An asparagine, following a proline in a surface loop, sat where the heavy and light chains of an antibody Fv met ferrous iron transport protein A from Pseudomonadota. Around it lay a mixture of hydrophobic and basic side chains. All structures and binding effects described here were predicted by computation, and none was measured in a laboratory.

The target sequence was: MQLRDMKPGQRGVVKGFLPGNTEYRKKLFSLGVLPNTRFEVTRVAPLGDPVEIKLRGSFISVRKAEIEIIDVRPL

The starting Fv was: VH: QITLKESGPTLVKPTQTLTLTCTFSGFLFGESNAIASWIRQPPGKALEWLASINSVNVKDNNPSLKSRLTVTKDTSKNQVVLTMTNMDPVDTATYYCARGSFDYKNISPFGVWGQGTLVTVSS VL: DIQMTQSPSSLSTSVGDRVTITCRASQGIDNDLAWYQQKPGKAPKLLIYAASSLASGVASRFSGSGSGTDFTFTISSLQPEDVATYFCQQYFVEVYTFGQGTKLEIK

A model of the two together, with the target as the first chain:
Amino acid sequence: MQLRDMKPGQRGVVKGFLPGNTEYRKKLFSLGVLPNTRFEVTRVAPLGDPVEIKLRGSFISVRKAEIEIIDVRPL
Amino acid sequence: QITLKESGPTLVKPTQTLTLTCTFSGFLFGESNAIASWIRQPPGKALEWLASINSVNVKDNNPSLKSRLTVTKDTSKNQVVLTMTNMDPVDTATYYCARGSFDYKNISPFGVWGQGTLVTVSS
Amino acid sequence: DIQMTQSPSSLSTSVGDRVTITCRASQGIDNDLAWYQQKPGKAPKLLIYAASSLASGVASRFSGSGSGTDFTFTISSLQPEDVATYFCQQYFVEVYTFGQGTKLEIK
């Protein structure tokens, strides 16, 4: 499931990342976006990019390439 | 071979601060996808997850204890340190450090554990 | 928090018998379930991860099954060295939680 399919106010858990771009994955890891981390979607831009999530008490903006590699599950 | 070893005091008085150190061997924590966790087990009771830290300093604490817990790392010494304030007799337990890991699609559970250290909180 | 409930709390059986222990999660956890063995005075040892995958170096008589909320741990033929307490644990989402344990003894 993709972040763009979620709506503001929905909660989820990060389940992992699709293979491929290590640079995007490293950036997300440094921001605390790890497997099994809880989050809440706070804002979704009109075309589904960017998506803002609240994670570990901080707000993180996730862009189109990053959205496509994050696998999530709704809670 | 990967090993973990807990060290620190075995007797603590009520209200004191507990500091425990986990030392890693067989891998470099600072250069890995490892997640170090602290877990405790009161005598005869279930395991309780306390806190976790990874190599890029992302931390989590059990919300029921979060104001009492600090977890830090010292990558030059290949160590992780747990600090727990305001100790009480109910905190008497065996304290373990454990290693999990993650990759791009999975997280692993606690695959390697230290031997544990019994911490008694008593006057 | 996701509550993990094990059954039975203890059991006593004979060498060579099939042992079955169950674990139920209070909500769906996919297959993010682990089983541990703990002998007295020792740290837990990981036996099973991802509900059914055998950890490296673990004997093939140990197995796990299930997904969602209901999980089963099996020892196909009990050996003397299997006397221990067994725990399930979910790692689907923080806070990570453990079952209360099942104490296994030999008659």

Binder residues carry H: or L: for the heavy or light chain and are numbered sequentially along each, while target residues have no prefix. Each design was compared with its parent, the best design up to that point, and its changes were kept only if predicted binding improved.

In the starting model, CDR-H3 placed H:Phe102 against Phe29 and Leu34, and H:Tyr104 against Phe17, Pro19 and Arg25. In CDR-L3, L:Phe92 lay across Val13, Lys15, Arg73 and Leu75, and the backbone of L:Tyr91 hydrogen-bonded to the loop asparagine, Asn36. Salt bridges joined H:Asp60 to Arg56, L:Asp30 to Arg73 and L:Asp32 to Lys15.

For the design with H:p.Tyr104Ile and H:p.Asn106Phe, predicted affinity stayed about level with the parent's. In CDR-H3, isoleucine gave up the ring's packing against Phe17 but kept the main-chain hydrogen bond to it, and still reached Pro19 and Arg25. H:Phe106 found no lasting partner, where asparagine had grazed Pro35. Packing against Asn36 passed from H:Ile107 to L:Tyr96, and L:Glu94 gained a backbone bond there, which may have offset the losses.

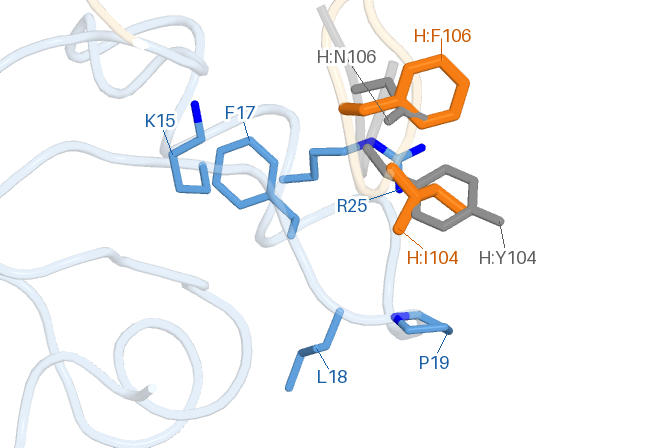
H:p.Tyr104Ile and H:p.Asn106Phe beside Phe17, Pro19 and Arg25, with old side chains gray, new ones orange and target residues blue. Throughout, dashed lines are the polar contacts of just the one model drawn; some don't hold up in repeat predictions, and the text doesn't count them.

The binder bearing H:p.Phe102Tyr and L:p.Phe92Thr was predicted to underperform the parent. The complex could not be modelled reliably, so the new contacts were unknown. An added hydroxyl may have suited the nonpolar Phe29 and Leu34 poorly, or threonine may have been too small to cover the patch around Val13.

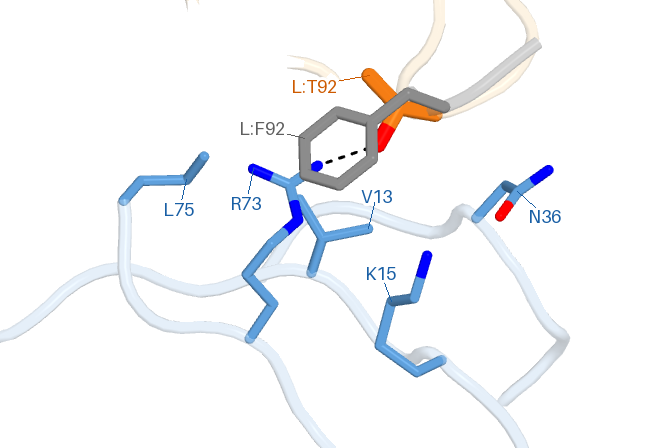
L:p.Phe92Thr with Val13, Lys15, Arg73 and Leu75.

Computed binding by the design with L:p.Phe92Asn and L:p.Val93Ala trailed that of the parent. Again, no dependable arrangement emerged. Both changes removed hydrophobic bulk from CDR-L3, where the phenylalanine and valine had shared Val13 and the valine had also met Arg38, so lost packing was a plausible cause.

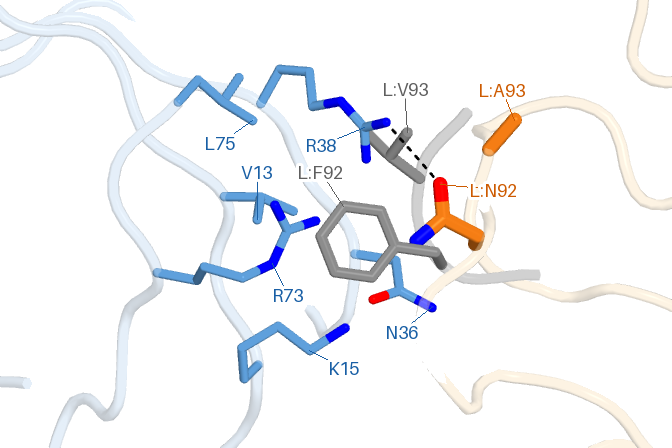
L:p.Phe92Asn and L:p.Val93Ala with Val13, Arg38, Arg73 and Leu75.

With H:p.Tyr104Arg and H:p.Ile107Met, predicted binding held roughly steady. Arginine preserved the tyrosine's contacts and added a hydrogen bond to the Phe17 backbone, suggesting that its long stem and flat tip could stand in for a ring. Farther along CDR-H3, methionine stayed against Asn36 but let go of Pro35.

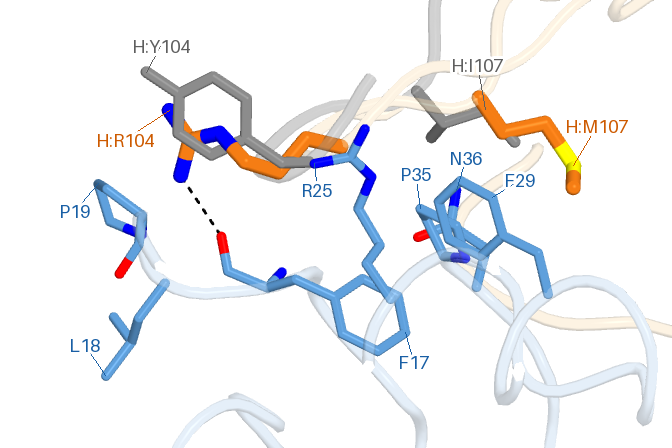
H:p.Tyr104Arg and H:p.Ile107Met with Phe17, Pro19, Arg25, Pro35 and Asn36.

The pairing of L:p.Ile29Val and L:p.Tyr91Leu was about neutral for modelled binding. Neither residue at position 29 of CDR-L1 engaged the target steadily. L:Leu91 held Asn36 through its backbone, as tyrosine had, which probably made the ring dispensable. New contacts from H:Lys59 to Arg56 and L:Tyr96 to Asn36 brought no evident advantage.

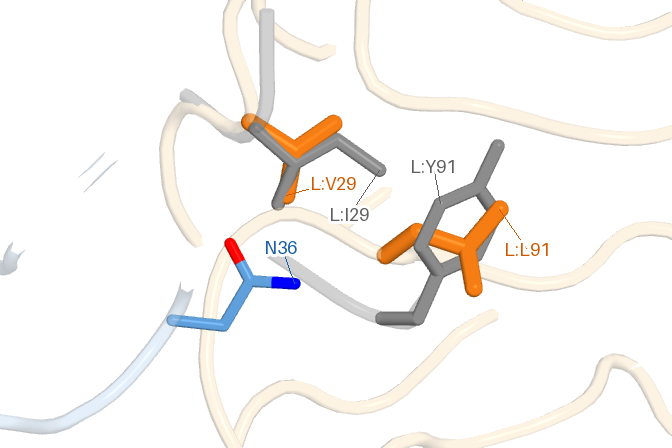
L:p.Tyr91Leu and L:p.Ile29Val with Asn36.

For the design with H:p.Ala34Val and H:p.Asp103Asn, predicted affinity rose, and it became the parent. Position 34 in CDR-H1 had no stable target contact before or after, and H:Asn103 lost the aspartate's faint touch on Phe29 and Pro35. The benefit therefore seemed indirect. L:Glu94 gained a main-chain hydrogen bond with Asn36, and L:Tyr96 both bonded to and rested against that residue. Meanwhile, H:Ile107 withdrew from Pro35 and Asn36, and H:Tyr104 lost its packing against Phe17.

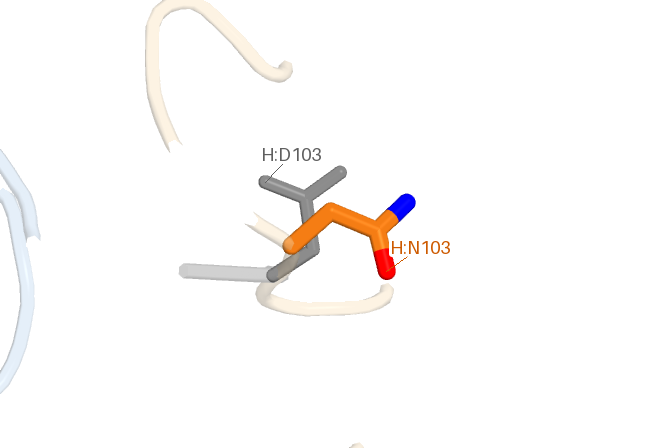
H:p.Asp103Asn, with no target residue near enough to be shown.

The binder bearing H:p.Tyr104Val and L:p.Asp32Thr underperformed this parent by a wide margin in the predictions. Its placement on the target was too uncertain to interpret. Short valine may have failed to reach Pro19, and neutral threonine in CDR-L1 could not have kept the salt bridge to Lys15, but their effects could not be separated.

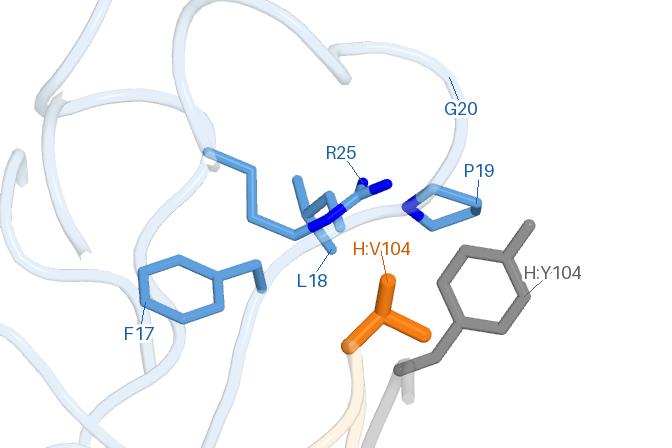
H:p.Tyr104Val with Phe17, Pro19 and Arg25.

Modelled binding by the design with H:p.Asp60Gly and L:p.Asp30Tyr resembled that of the parent. The aspartates' salt bridges, from CDR-H2 to Arg56 and from CDR-L1 to Arg73, disappeared, apparently with compensation. L:Glu94 took over the pairing with Arg56, while L:Tyr30 lay against Arg73 and hydrogen-bonded to the Pro74 backbone.

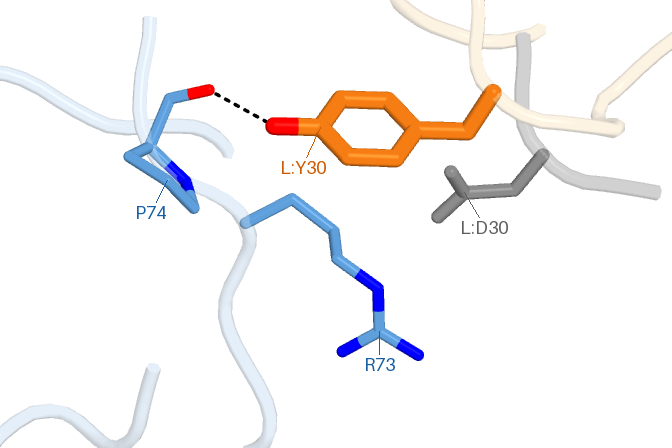
L:p.Asp30Tyr with Arg73 and Pro74.

With H:p.Lys105Asp and L:p.Phe92Leu, predicted binding weakened sharply. Leucine retained Val13 and a backbone hydrogen bond to Lys15, but no longer lay against Lys15 or Arg73. A broad ring probably suited those long basic side chains better than a branched aliphatic group did. Position 105 of CDR-H3 had no persistent target contact in either form, although its charge reversal could have contributed.

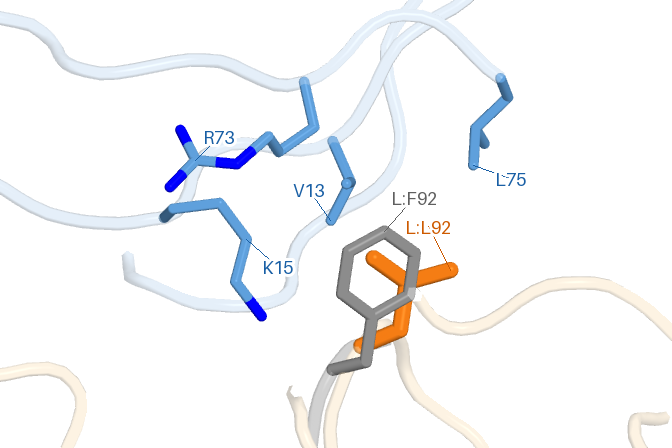
L:p.Phe92Leu with Val13, Lys15, Arg73 and Leu75.

Together, L:p.Gly28Leu and L:p.Asp32Asn were a gain for computed binding, and both were carried forward. Within CDR-L1, L:Asn32 traded the Lys15 salt bridge for a hydrogen bond to Asn36, a natural partner because amides both donate and accept. L:Leu28 only brushed Arg73. H:Ile107 returned to Pro35 and Asn36, while other contacts lapsed, including that of L:Val93 with Val13. Closer engagement of the asparagine loop may have outweighed those losses.

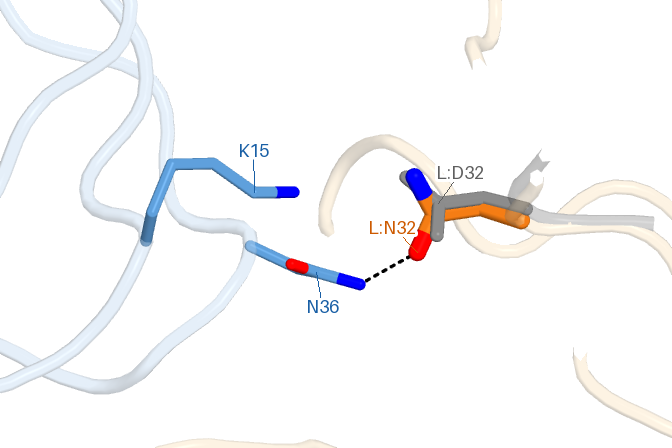
L:p.Asp32Asn with Lys15 and Asn36, the old binder superimposed on the new pose.

For the design with H:p.Asn54Val and H:p.Asn106Ser, predicted affinity rose relative to the parent, which it replaced. The contacts did not explain why. H:Val54 in CDR-H2 and H:Ser106 in CDR-H3 merely skimmed Leu34 and Pro35, respectively, as their predecessors had, and H:Val56 and H:Val58 actually lost some packing.

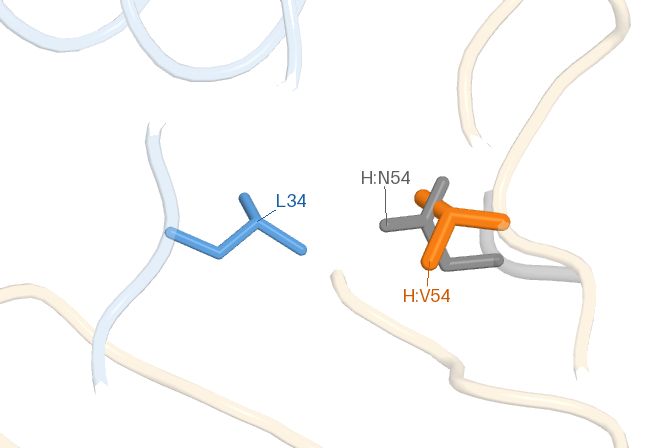
H:p.Asn54Val with Leu34.

The binder bearing L:p.Tyr91Arg and L:p.Val95Tyr was predicted to underperform the parent. Arginine kept the backbone bond to Asn36 and added a bond to that residue's main chain, while tyrosine, like valine, scarcely reached Arg38. L:Glu94 slipped away from Thr37. Extra positive charge facing a basic surface, or extra bulk in CDR-L3, may have cost more than the new bond returned.

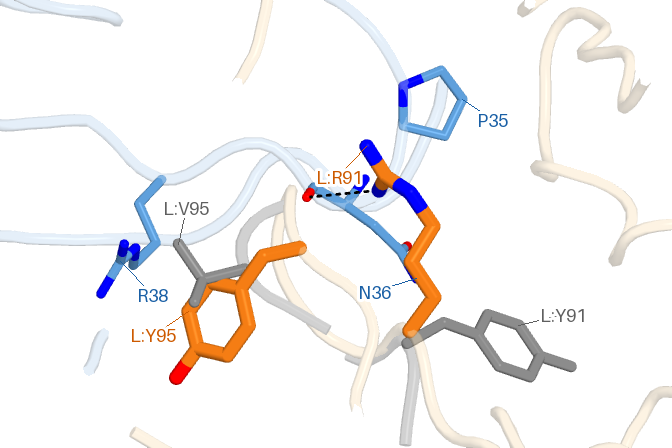
L:p.Tyr91Arg and L:p.Val95Tyr with Pro35, Asn36 and Arg38.

Computed binding by the design with H:p.Lys59Asn and H:p.Ser106Tyr trailed that of the parent. The two positions stayed in marginal contact with Arg56 and Pro35, respectively. H:Val54 even settled against Leu34, and H:Val58 against Arg56, so the contacts left the decline unexplained.

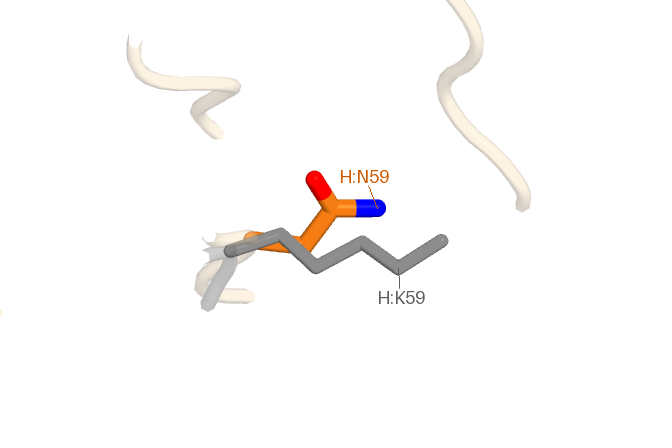
H:p.Lys59Asn, with no target residue close enough to appear.

With H:p.Tyr104Val and L:p.Phe92Asp, predicted binding weakened. Valine kept the main-chain bond to Phe17 and still met Arg25, but no longer covered Phe17 or Pro19. Aspartate formed salt bridges to Lys15 and Arg73 in place of the ring's packing against Val13, Arg73 and Leu75. Complementary charge apparently could not repay the removal of both aromatic surfaces.

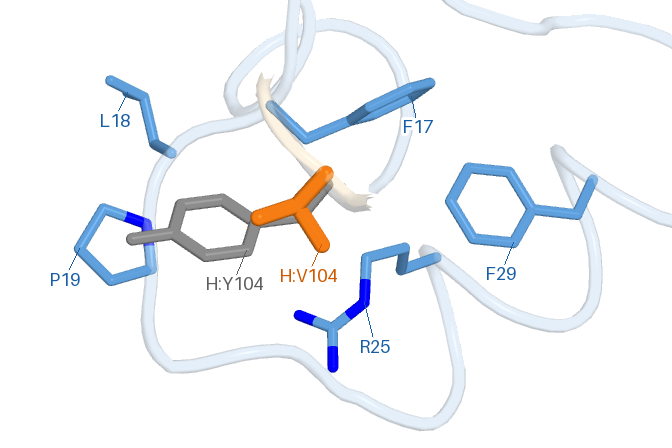
H:p.Tyr104Val with Phe17, Pro19, Arg25 and Phe29.

The combination of L:p.Leu28Gln and L:p.Phe92His was a loss for modelled binding. Glutamine gave up a glancing contact with Arg73. Histidine left Val13, Arg73 and Leu75 and only grazed Asn36, suggesting that a smaller, more polar ring fitted this patch poorly. Next to it, L:Val93 regained Val13, but L:Glu94 lost Thr37.

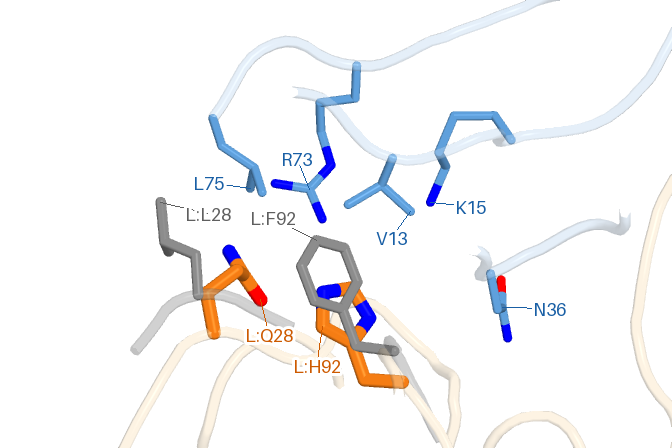
L:p.Phe92His and L:p.Leu28Gln with Val13, Asn36, Arg73 and Leu75.

For the design with H:p.Tyr104Arg and H:p.Lys105Glu, predicted affinity stayed close to the parent's. Arginine again spanned Phe17, Pro19 and Arg25 and added a bond to the Phe17 backbone, although the like charge of nearby Arg25 may have cancelled any benefit. Glutamate stayed at the fringe of Lys15 without forming a salt bridge, where lysine had skirted Lys15, Gly16 and Pro35.

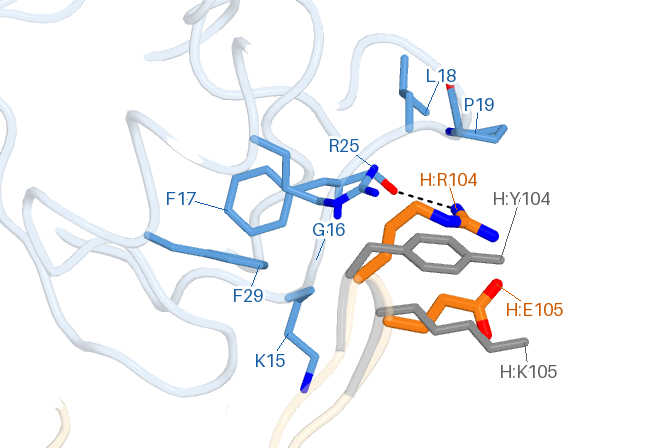
H:p.Tyr104Arg and H:p.Lys105Glu with Lys15, Phe17, Pro19 and Arg25.

The binder bearing H:p.Asp60Pro and L:p.Asn32Arg underperformed the parent in the predictions. Proline still touched Arg56, but the salt bridge passed to L:Glu94. L:Arg32 lost the hydrogen bond to Asn36 and found no replacement, and light-chain packing thinned at Thr37, Arg73 and Leu75. Since removal of H:Asp60 had been tolerated earlier, the arginine or proline's backbone constraint seemed a likelier cause than the missing acid.

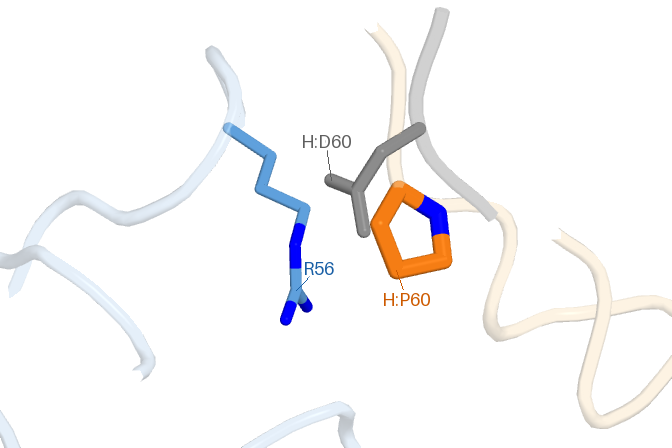
H:p.Asp60Pro with Arg56.

Predicted binding by the design with H:p.Val58Gln and H:p.Tyr104Ile trailed far behind that of the parent. In CDR-H2, glutamine extended the valine's contact with Gly32 to Leu31 and Arg56. Isoleucine kept the Phe17 backbone bond but this time rested only on Arg25, and L:Glu94 lost its hold on Asn36 and Thr37. Isoleucine had been tolerated in another setting, so the glutamine or the altered background may have shifted the fit.

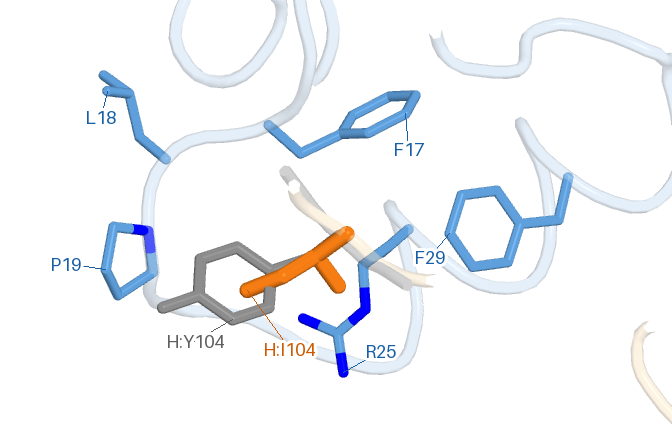
H:p.Tyr104Ile with Phe17, Pro19, Arg25 and Phe29.

The best design overall combined H:p.Ala34Val, H:p.Asn54Val, H:p.Asp103Asn, H:p.Asn106Ser, L:p.Gly28Leu and L:p.Asp32Asn. It was predicted to bind far better than the starting Fv, and its interface was modelled with confidence.

Its sequence was: VH: QITLKESGPTLVKPTQTLTLTCTFSGFLFGESNVIASWIRQPPGKALEWLASIVSVNVKDNNPSLKSRLTVTKDTSKNQVVLTMTNMDPVDTATYYCARGSFNYKSISPFGVWGQGTLVTVSS VL: DIQMTQSPSSLSTSVGDRVTITCRASQLIDNNLAWYQQKPGKAPKLLIYAASSLASGVASRFSGSGSGTDFTFTISSLQPEDVATYFCQQYFVEVYTFGQGTKLEIK

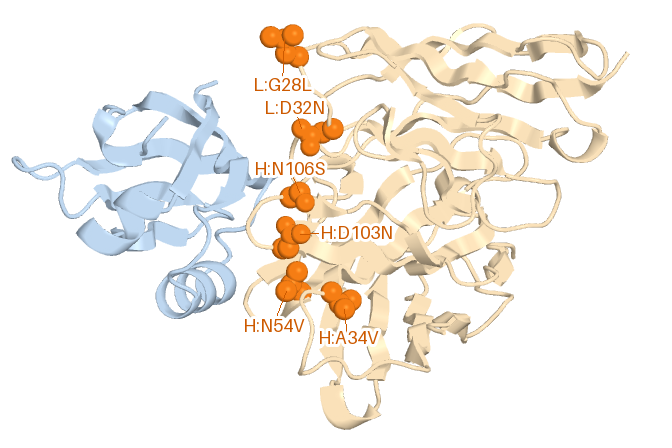
The whole final complex, with the target pale blue, the binder pale orange and side chains that differ from the start as orange spheres.

Because every change came with a partner, the preferences at single positions remained inferences. The predictions favored broad side chains over the target's nonpolar patches. The clearest case was L:Phe92 on Val13, Arg73 and Leu75, since every design that replaced it fared worse. H:Phe102 stayed on Phe29 and Leu34, though it was varied only once. At H:Tyr104, reach toward Pro19 seemed to matter more than aromaticity, with arginine tolerated, isoleucine dependent on context and valine found only in poorer designs.

Around Asn36, the predictions favored a neutral amide at L:Asn32, backbone hydrogen bonds from L:Tyr91 and L:Glu94, and nonpolar cover from H:Ile107. The acids H:Asp60, L:Asp30 and L:Glu94 matched Arg56, Arg73 and Arg38, although the first two were replaceable when other contacts compensated. Uncharged changes with little or no direct contact featured in every predicted gain. The models weighed against shrinking L:Phe92 or making it polar, even in exchange for salt bridges, against shortening H:Tyr104 to valine, and against placing arginine at light-chain positions 32 or 91, beside the target's loop asparagine.